Antibody substitutions against Enterocin A immunity

The target is the Clostridium protein Enterocin A immunity, or possibly one domain of it: MDNNNVSINMKTIEKIINELKEIQNLTPEDAVKYRVNNLIEILAEVTNFNSEESIEDIIYLKMKEAMSKNPDLHVKLYMLYRGLNDGKISKEEAKEMYQNYVQMYPFDSMIY

The starting antibody Fv, with VH and VL each numbered sequentially: VH: QVQLVQSGAEVKKPGSSVKVSCKASGGSFNNKAVSWVRQAPGQGLEWMGGILPVFRFTNYAQKFQGRVTITADESSAYMELSSLRSEDTAVYYCATGIGLGFRSALKYWGQGTLVTVSS VL: DIQMTQSPSTLSASVGDRVTITCRASQNVDNYLAWYQQKPGKAPNLLIYKASTLLTGVPSRFSGSGSGTEFTLTISSLQPDDLATYYCQQSLQLSTFGQGTKVEVK

Backbone model:
């Protein structure tokens, strides 16, 4: 099933935001303000869909959890964390590597 | 690691204004929404308003409309409250959202700024 | 404005008890509901967002549920460190906080 996405540049998004600001300024009506706020939130989600916790924090906390649950994952995440903090790994690379490591070394495995 | 550092405590007279600053110590809010929340002594949390820095779009709680002005750049935010009254005595917090919009939850909080309004 | 009403206002419970705090919205807020913990003299800490999503690093004994107008924060086994005031917050429209619930550990 095809994905029905389009590309819109940031200048067009900014133009839409400016029109929404003008509408909000023209009226004190709460119903209009509610609709403007809803449109702003839709645009905020569209323009930065990957709003999430800092990748550094995510790696650090998962690394600590992995220490007892999957030591192989812990080692991979420790090296990733150091590389990211030392500037040897970009944030984009770190996100990709993190996903791969968590997939390779899941916590759901039972070890007896 | 994002730390939010706020300006120091203020003592103000009724009728004056106060401007509280909030700085992201890492150099950027990373385009996250910035909110201002206050807490009067012994009372609960009260959202005052916020700004979306990417869009320079502000929202204010109805109670503060007309008295509050919120501004921001990529690393600093400011909240100015005018026509101060004794009931405006509170700790004022800045906080950043998980995401870009006002609907995101507030993950990072400043240390708070005590504003005391007294004669 | 959307009003948020928490109950109870204060509760006392023993270590190990299951604790439940409820938050009711005056109108539908979908899942734009967050829970915060605040200890005396400190800024609030986010626990749960989007009604049920646990923030990374928050202990798994905390959980959130609900949607629309009724929401619940649950502490499955109360610990001494959980002495605090808890707030819900809707963020669908011009954000509002509940009045808070003070949790005291016996």
């Amino acid at each position: 099933m095809d994905n029905n996405n389009v590309s819109i540049n940031m200048k067009t998004i900014e133009k839409i935001i400016n029109e929404l600001k003008e509408i909000q300024n023209l009226t004190p009506e709460d119903a209009v303000k509610y609709r403007v706020n809803n449109l702003i939130e839709i645009l905020a989600e569209v323009t930065n869909f990957n709003s999430e916790e800092s990748i550094e924090d995510i790696i650090y906390l998962k690394m600590k959890e992995a220490m007892s649950k999957n030591p192989d994952l812990h080692v991979k995440l420790y090296m990733l964390y150091r590389g990211l903090n030392d500037g040897k790994i970009s944030k984009e690379e770190a996100k990709e590597m993190y996903q791969n490591y968590v997939q390779m070394y899941p916590f759901d495995s039972m070890i007896y | 690691q994002v730390q939010l550092v706020q300006s120091g405590a203020e003592v103000k007279k009724p009728g004056s204004s106060v401007k509280v600053s909030c700085k992201a110590s890492g150099g950027s809010f990373n385009n996250k929404a910035v909110s201002w929340v206050r807490q009067a002594p012994g009372q609960g949390l009260e959202w005052m308003g916020g700004i979306l820095p990417v869009f320079r779009f502000t929202n204010y709680a109805q109670k503060f409309q007309g008295r509050v002005t919120i501004t921001a750049d990529e690393s600093s935010a400011y909240m100015e409250l005018s026509s101060l009254r004794s009931e405006d005595t509170a700790v004022y917090y800045c906080a950043t959202g998980i995401g870009l919009g006002f609907r995101s939850a507030l993950k990072y909080w400043g240390q708070g700024t005590l504003v005391t309004v007294s004669s | 404005d959307i009003q948020m009403t928490q109950s109870p206002s204060t509760l006392s419970a023993s270590v190990g008890d299951r604790v439940t705090i409820t938050c009711r919205a005056s109108q539908n807020v979908d899942n734009y509901l967050a829970w915060y913990q605040q200890k005396p003299g400190k800024a609030p800490n986010l626990l749960i967002y989007k009604a049920s999503t646990l923030l990374t690093g928050v202990p798994s004994r905390f959980s959130g549920s609900g949607s629309g107008t009724e929401f619940t924060l649950t502490i499955s086994s109360l610990q001494p460190d959980d002495l605090a005031t808890y707030y819900c917050q809707q963020s669908l429209q011009l954000s509002t906080f509940g009045q808070g619930t003070k949790v005291e550990v016996k």

All structures and binding changes here are computed predictions, not measurements.

1. Problem: The starting design has no reliable pose, so VL S52 in CDR-L2 has no known partner. Is this binder improved by S52L? Solution: It appears not; predicted binding hardly changes. The larger, hydrophobic side chain leaves the pose unresolved, and the starting sequence remains the working design.

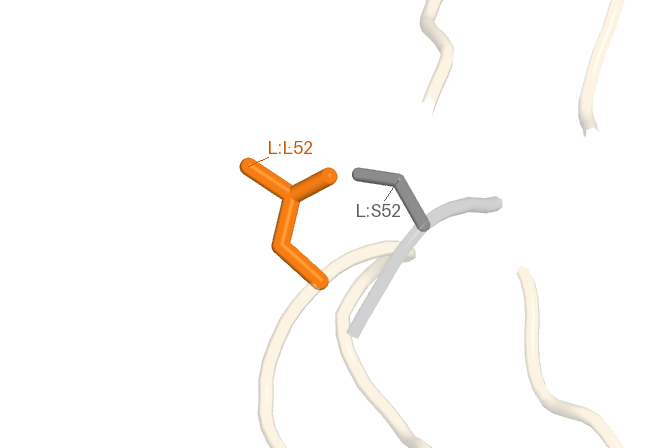
VL S52L, with no target residue near enough to draw; close-ups show the old side chain in gray, the new in orange and target residues in blue. These views use one predicted model apiece and draw its polar contacts as dashes; the text follows the consensus of the predictions, so the two can differ.

2. Problem: VH L52 in CDR-H2 also lacks defined contacts. Does L52F render the binder less effective at binding the target? Solution: No; it is predicted to be about equally effective. The aromatic ring brings no dependable pose, and leucine stays.

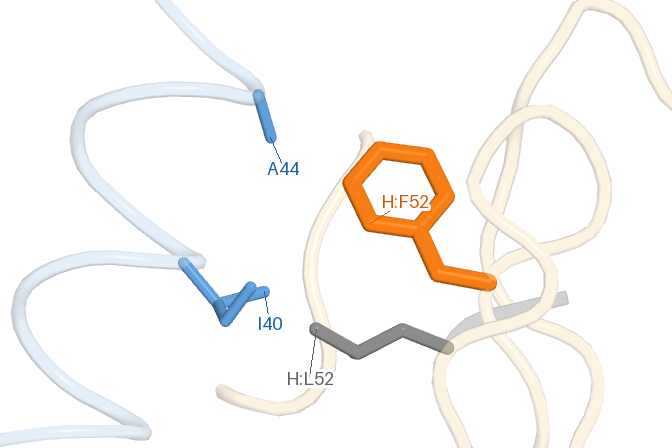
VH L52F with target I40 and A44.

3. Problem: VH R56, in the same loop, cannot yet be placed against the target. How is binding affected by R56G? Solution: Negatively, the prediction says. Glycine removes the charge and may loosen the loop, but neither pose is reliable enough to show a cause. The mutant is dropped.

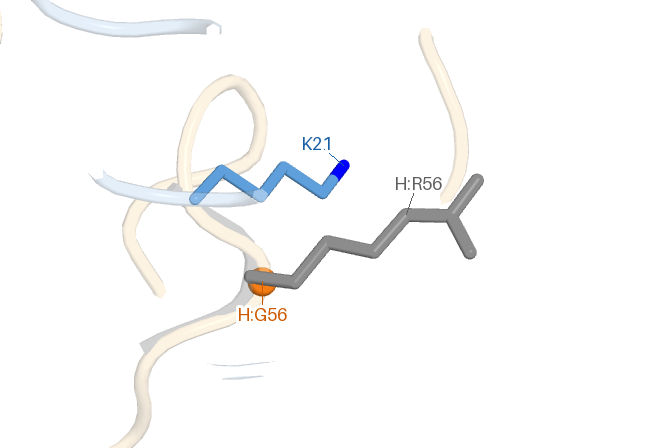
VH R56G with target K21, the old binder overlaid on the new pose.

4. Problem: VH R56 and, in CDR-L3, VL Q93 have no established partners. Is this binder improved by VH R56D together with VL Q93F? Solution: It appears so, with a large predicted gain, and this mutant becomes the working design. A pose now emerges. VH D56 forms a salt bridge and a backbone hydrogen bond with target K21, while VL F93 packs against target D30, K33, Y34 and N37. An acid plausibly suits that lysine, and a ring offers a broad face to the helical surface, but the credit cannot be divided.

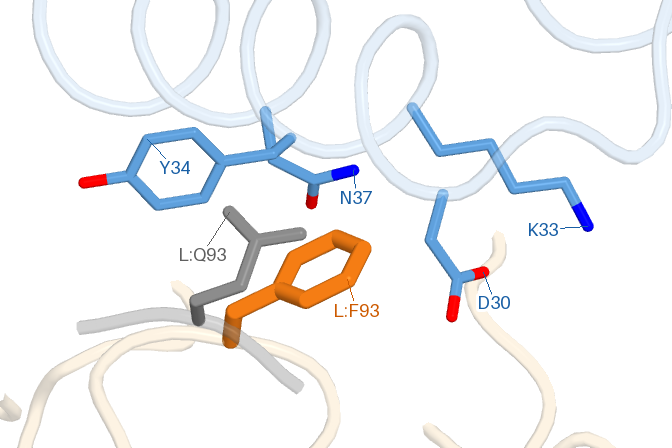
VL Q93F with target D30, K33, Y34 and N37.

5. Problem: VL L55 in CDR-L2 makes no consistent target contact, and VL L92 in CDR-L3 rests on target Y34. Do L55R and L92I together render the binder less effective? Solution: No; about equally effective in the model. The pose shifts, but R55 finds no lasting partner and I92 still meets target Y34, suggesting that a similar hydrophobic side chain serves. Neither is kept.

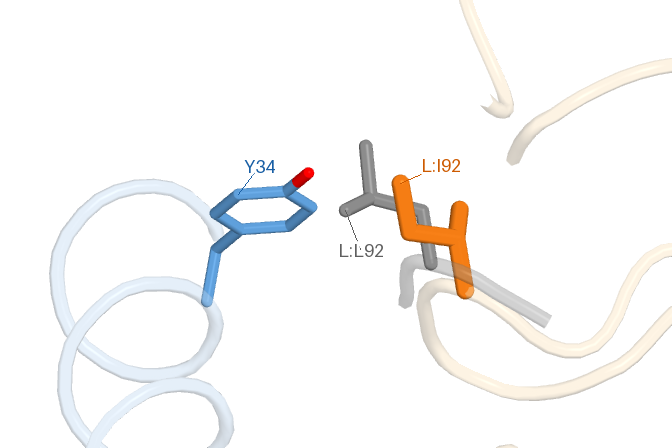
VL L92I with target Y34.

6. Problem: VL F93 lies against target D30, K33, Y34 and N37. How is binding affected by F93R? Solution: Very negatively, by prediction, and the pose becomes uncertain. Even with the acidic target D30 nearby, a flexible, charged chain apparently cannot replace the ring's packing. Phenylalanine stays.

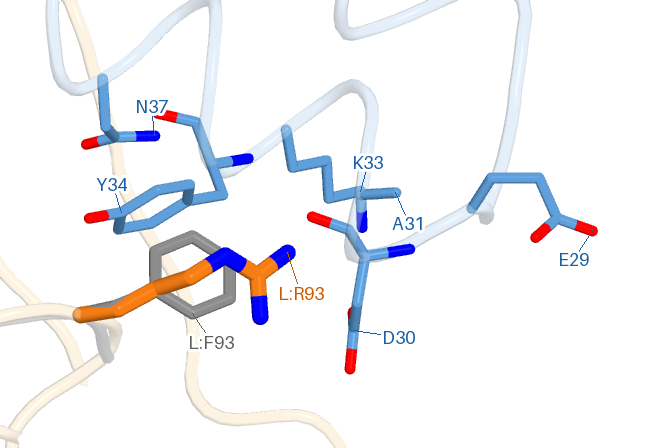
VL F93R overlaid on the earlier pose, with target E29, D30, A31, K33, Y34 and N37.

7. Problem: VH F55 in CDR-H2 packs against target I17, L43 and A44 and makes a backbone hydrogen bond with target K21. Is this binder improved by F55P? Solution: It appears not; predicted binding worsens sharply and no reliable pose survives. Proline probably underfills this hydrophobic patch and may also distort the loop. It is discarded.

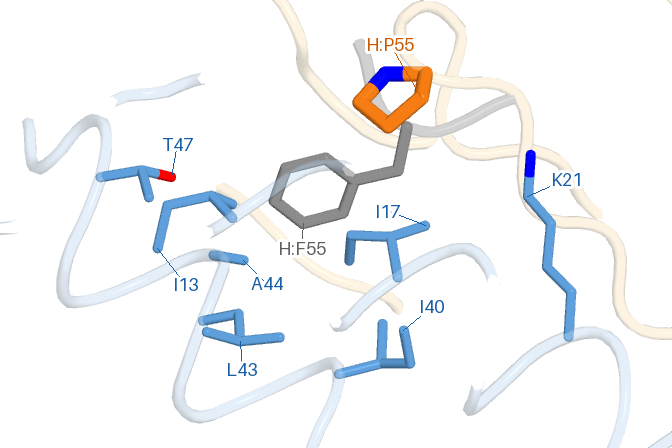
VH F55P overlaid on the earlier pose, with target I13, I17, K21, I40, L43, A44 and T47.

8. Problem: VL L94 in CDR-L3 only grazes target D30. Does L94A render the binder less effective? Solution: Yes, much less effective in the model, so leucine stays. A94 has no steady contact, the pose shifts and VH F55 picks up target T47. These contacts do not explain so large a loss; leucine may support the loop that presents VL F93.

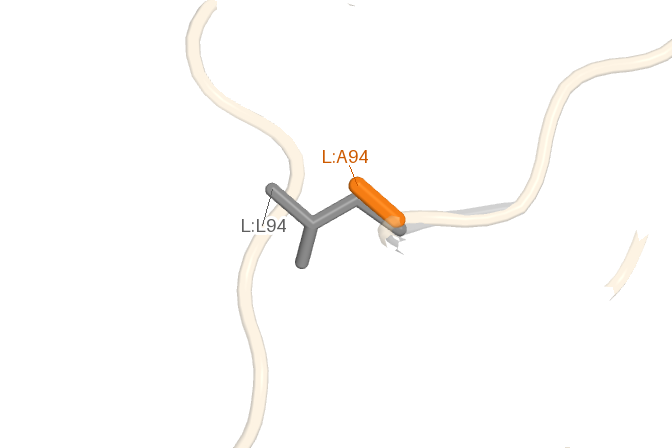
VL L94A, the old binder overlaid on the new pose, with no target residue near enough to draw.

9. Problem: VH G101 in CDR-H3 brushes target E41 and A44. How is binding affected by G101P? Solution: It isn't, really, as modelled. In a shifted pose P101 packs against target A44, VH N31 and V54 reach target F49, and VH K32 reaches target S51, while VH L100 leaves target N48. Gains and losses may cancel, and glycine is retained.

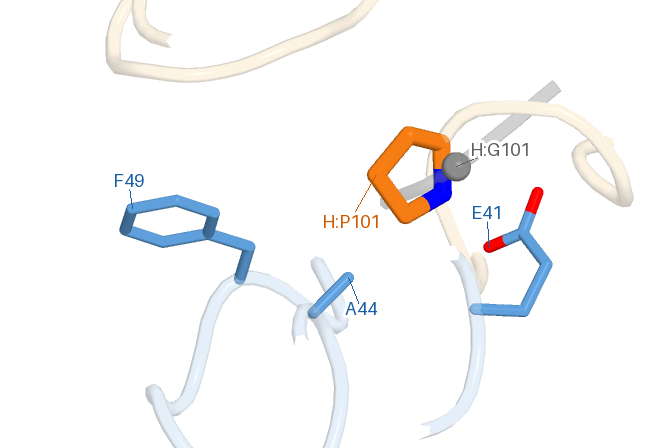
VH G101P with target E41, A44 and F49.

10. Problem: VL K50 in CDR-L2 has no lasting contact with the target. Is this binder improved by K50Y? Solution: It appears so; predicted binding strengthens, and this is the new working design. Y50 packs against target L61, K64 and E65, whose hydrocarbon portions likely suit a ring. As the pose shifts, salt bridges join VH K32 to target E53 and VL D30 to target K69, and VL N31 hydrogen-bonds to the backbone of target E65. VH R103 loses its backbone hydrogen bond with target E41.

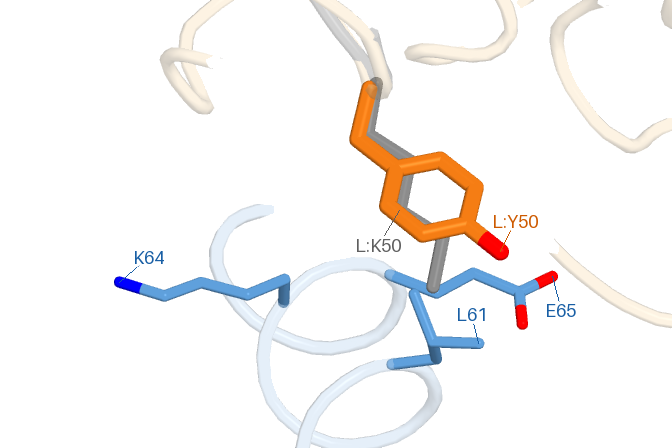
VL K50Y with target L61, K64 and E65, the old binder overlaid on the new pose.

11. Problem: VH L100 in CDR-H3 touches target N48. VL Y32 in CDR-L1 hydrogen-bonds to target E65 and packs against it and K69. Do VH L100I and VL Y32R together render the binder less effective? Solution: No; the model finds it about equally effective. I100 touches target A44, E45 and N48, R32 forms a salt bridge with target E65, and VH R103 meets target N38. However, the salt bridges from VH K32 and D56 disappear. The exchange seems even, and neither substitution is adopted.

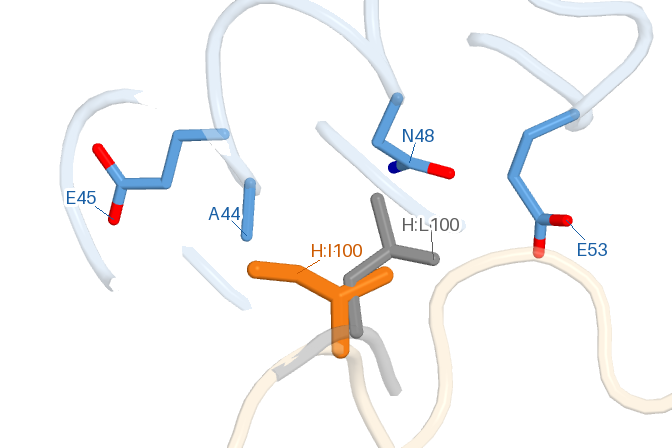
VH L100I with target A44, E45, N48 and E53.

12. Problem: VL L92 sits against target Y34. How is binding affected by L92S? Solution: Negatively, with a large predicted loss, so leucine remains. S92 scarcely reaches the tyrosine. The pose shifts, restoring the bond from VH R103 to target E41 but breaking the salt bridges to target E53 and K69 and the packing of VH I98 on target L61. Since the mutant with isoleucine held up, hydrophobic bulk seems to matter here.

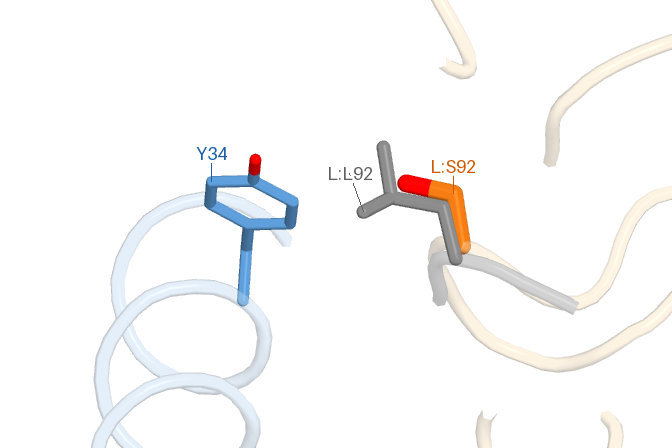
VL L92S with target Y34, the old binder overlaid on the new pose.

13. Problem: VL Q27 in CDR-L1 has no regular target partner. Is this binder improved by Q27E? Solution: It appears not; essentially nothing changes in the prediction. E27 is just as unengaged, so its charge probably has little to act on. The working design is unchanged.

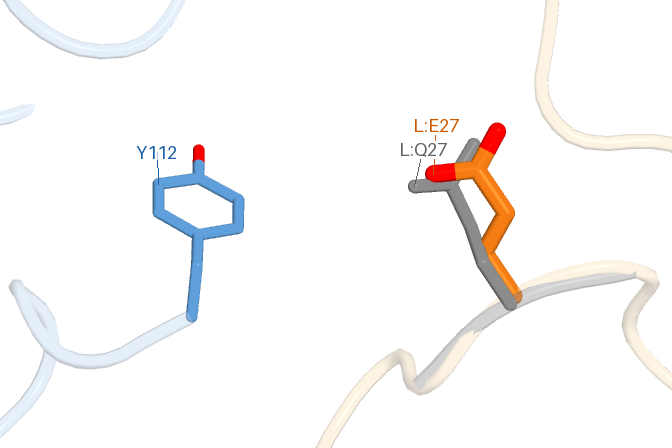
VL Q27E with target Y112.

14. Problem: VH F55 covers target I17, L43 and A44. Does F55N render the binder less effective? Solution: Yes, far less effective by prediction, with no trustworthy pose. Asparagine lacks proline's backbone constraint yet fares similarly, which points to the missing hydrophobic ring as the shared cause. Phenylalanine is kept.

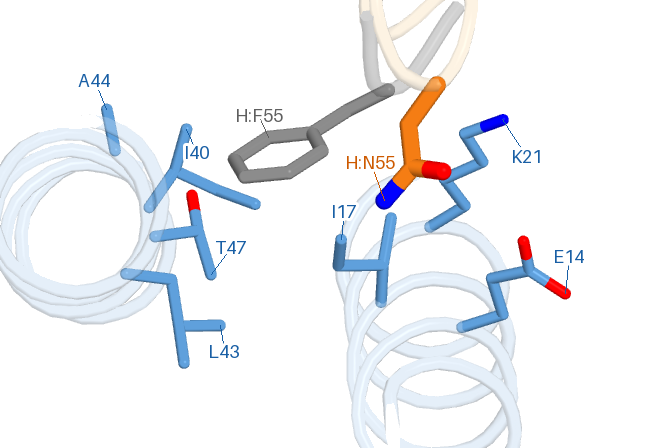
VH F55N overlaid on the earlier pose, with target E14, I17, K21, I40, L43, A44 and T47.

15. Problem: VH F57 in CDR-H2 packs against target K21, Q24, V36 and I40. How is binding affected by F57L? Solution: Very negatively in the model, and the mutant is set aside. L57 keeps target K21 and I40 but misses Q24 and V36, and VH D56 loses its salt bridge. New contacts from VH F102 to target I40 and VH R103 to target E41 do not compensate. The site seems to need the ring's reach as well as hydrophobicity.

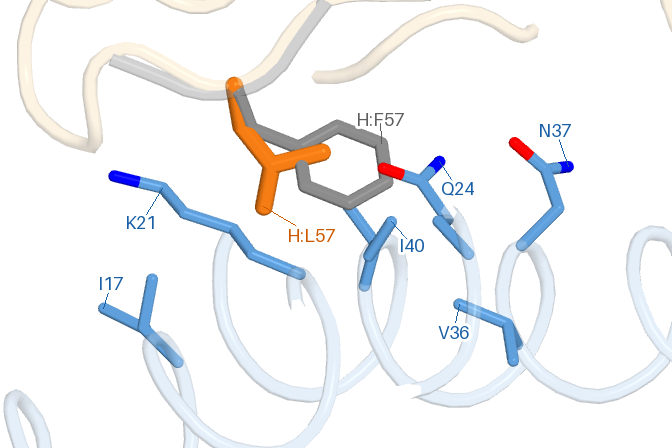
VH F57L with target I17, K21, Q24, V36, N37 and I40.

16. Problem: VL Y32 engages target E65 and K69, and VL L92 contacts target Y34. Is this binder improved by Y32W with L92T? Solution: It appears not; predicted binding worsens greatly, and neither is kept. W32 only skims target E65, and T92 only skims target Y34. Among other rearrangements, the VH D56 salt bridge and the packing of VH L100 on target N48 vanish. Losing the tyrosine's hydrogen bond or the leucine's bulk could each contribute.

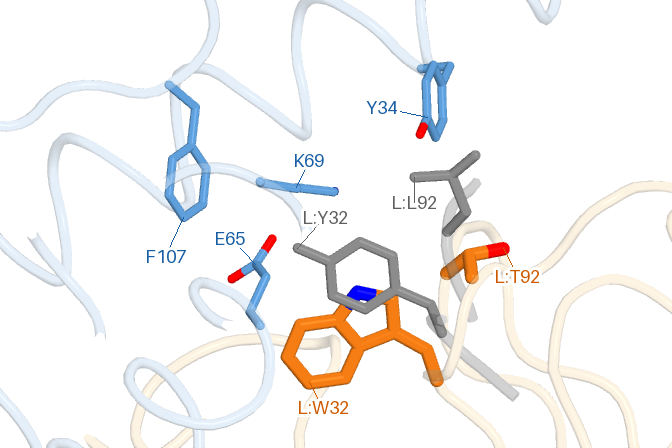
VL Y32W and L92T with target Y34, E65, K69 and F107.

17. Problem: VH L100 packs against target N48. Does L100T render the binder less effective? Solution: No, more effective according to the model, and the mutant becomes the working design. T100 still touches target N48. VH N31 now hydrogen-bonds to target T47 and the backbone of target A44, and VH R103 regains its backbone bond with target E41. The smaller, more polar side chain may let neighboring loops settle against this helix.

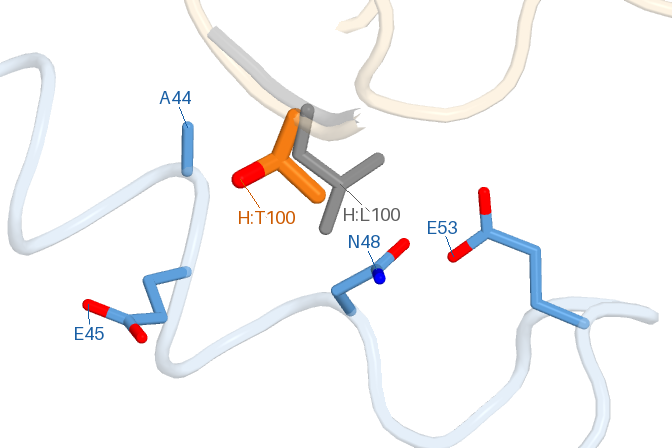
VH L100T with target A44, E45, N48 and E53.

18. Problem: VL Y50 now rests on target K64 and E65. How is binding affected by Y50L? Solution: Negatively, in the prediction, so tyrosine stays. L50 touches the same residues, but VL N31 loses its hydrogen bond to target S68 and its packing on target K69, while VH N31 gains a bond to the backbone of target T47. The ring may help position the adjacent CDR-L1.

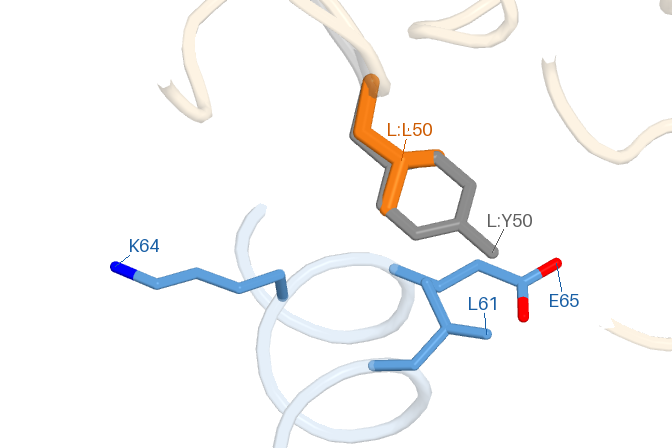
VL Y50L with target L61, K64 and E65.

The best design overall carries VH R56D and L100T with VL K50Y and Q93F. It has a confidently modelled interface and is predicted to bind far better than the start: VH: QVQLVQSGAEVKKPGSSVKVSCKASGGSFNNKAVSWVRQAPGQGLEWMGGILPVFDFTNYAQKFQGRVTITADESSAYMELSSLRSEDTAVYYCATGIGTGFRSALKYWGQGTLVTVSS VL: DIQMTQSPSTLSASVGDRVTITCRASQNVDNYLAWYQQKPGKAPNLLIYYASTLLTGVPSRFSGSGSGTEFTLTISSLQPDDLATYYCQQSLFLSTFGQGTKVEVK

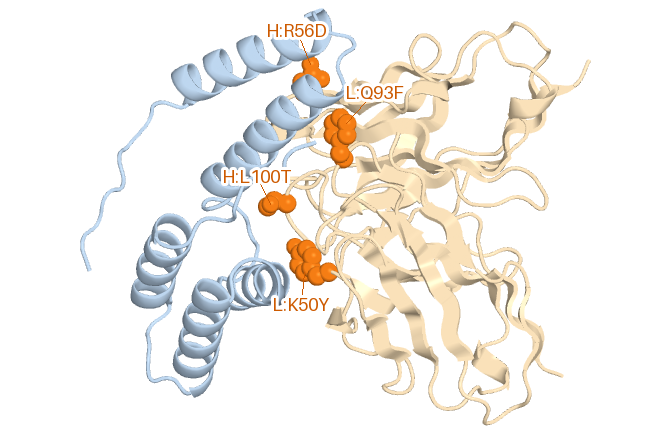
The final complex, with the target pale blue, the binder pale orange and side chains that differ from the start as orange spheres.

The predictions favor aromatic side chains against this target's helices: VH F55 on target I17, L43 and A44; VH F57 on target K21, Q24, V36 and I40; VL F93 on target D30, K33, Y34 and N37; and VL Y50 on target K64 and E65. They also favor leucine-sized hydrophobic bulk at VL 92, against target Y34, and keeping VL L94 despite its slight contact.

Around these anchors, the modelled interface uses polar partners: VH D56 for target K21, VL D30 for target K69 and VL Y32 for target E65, though their separate worth is untested. At VH 100, beside target N48, threonine is preferred to leucine. The predictions argue against trading the anchoring rings for smaller or charged side chains and against shrinking VL 92 or 94, and they show no gain from adding charge where it has no partner.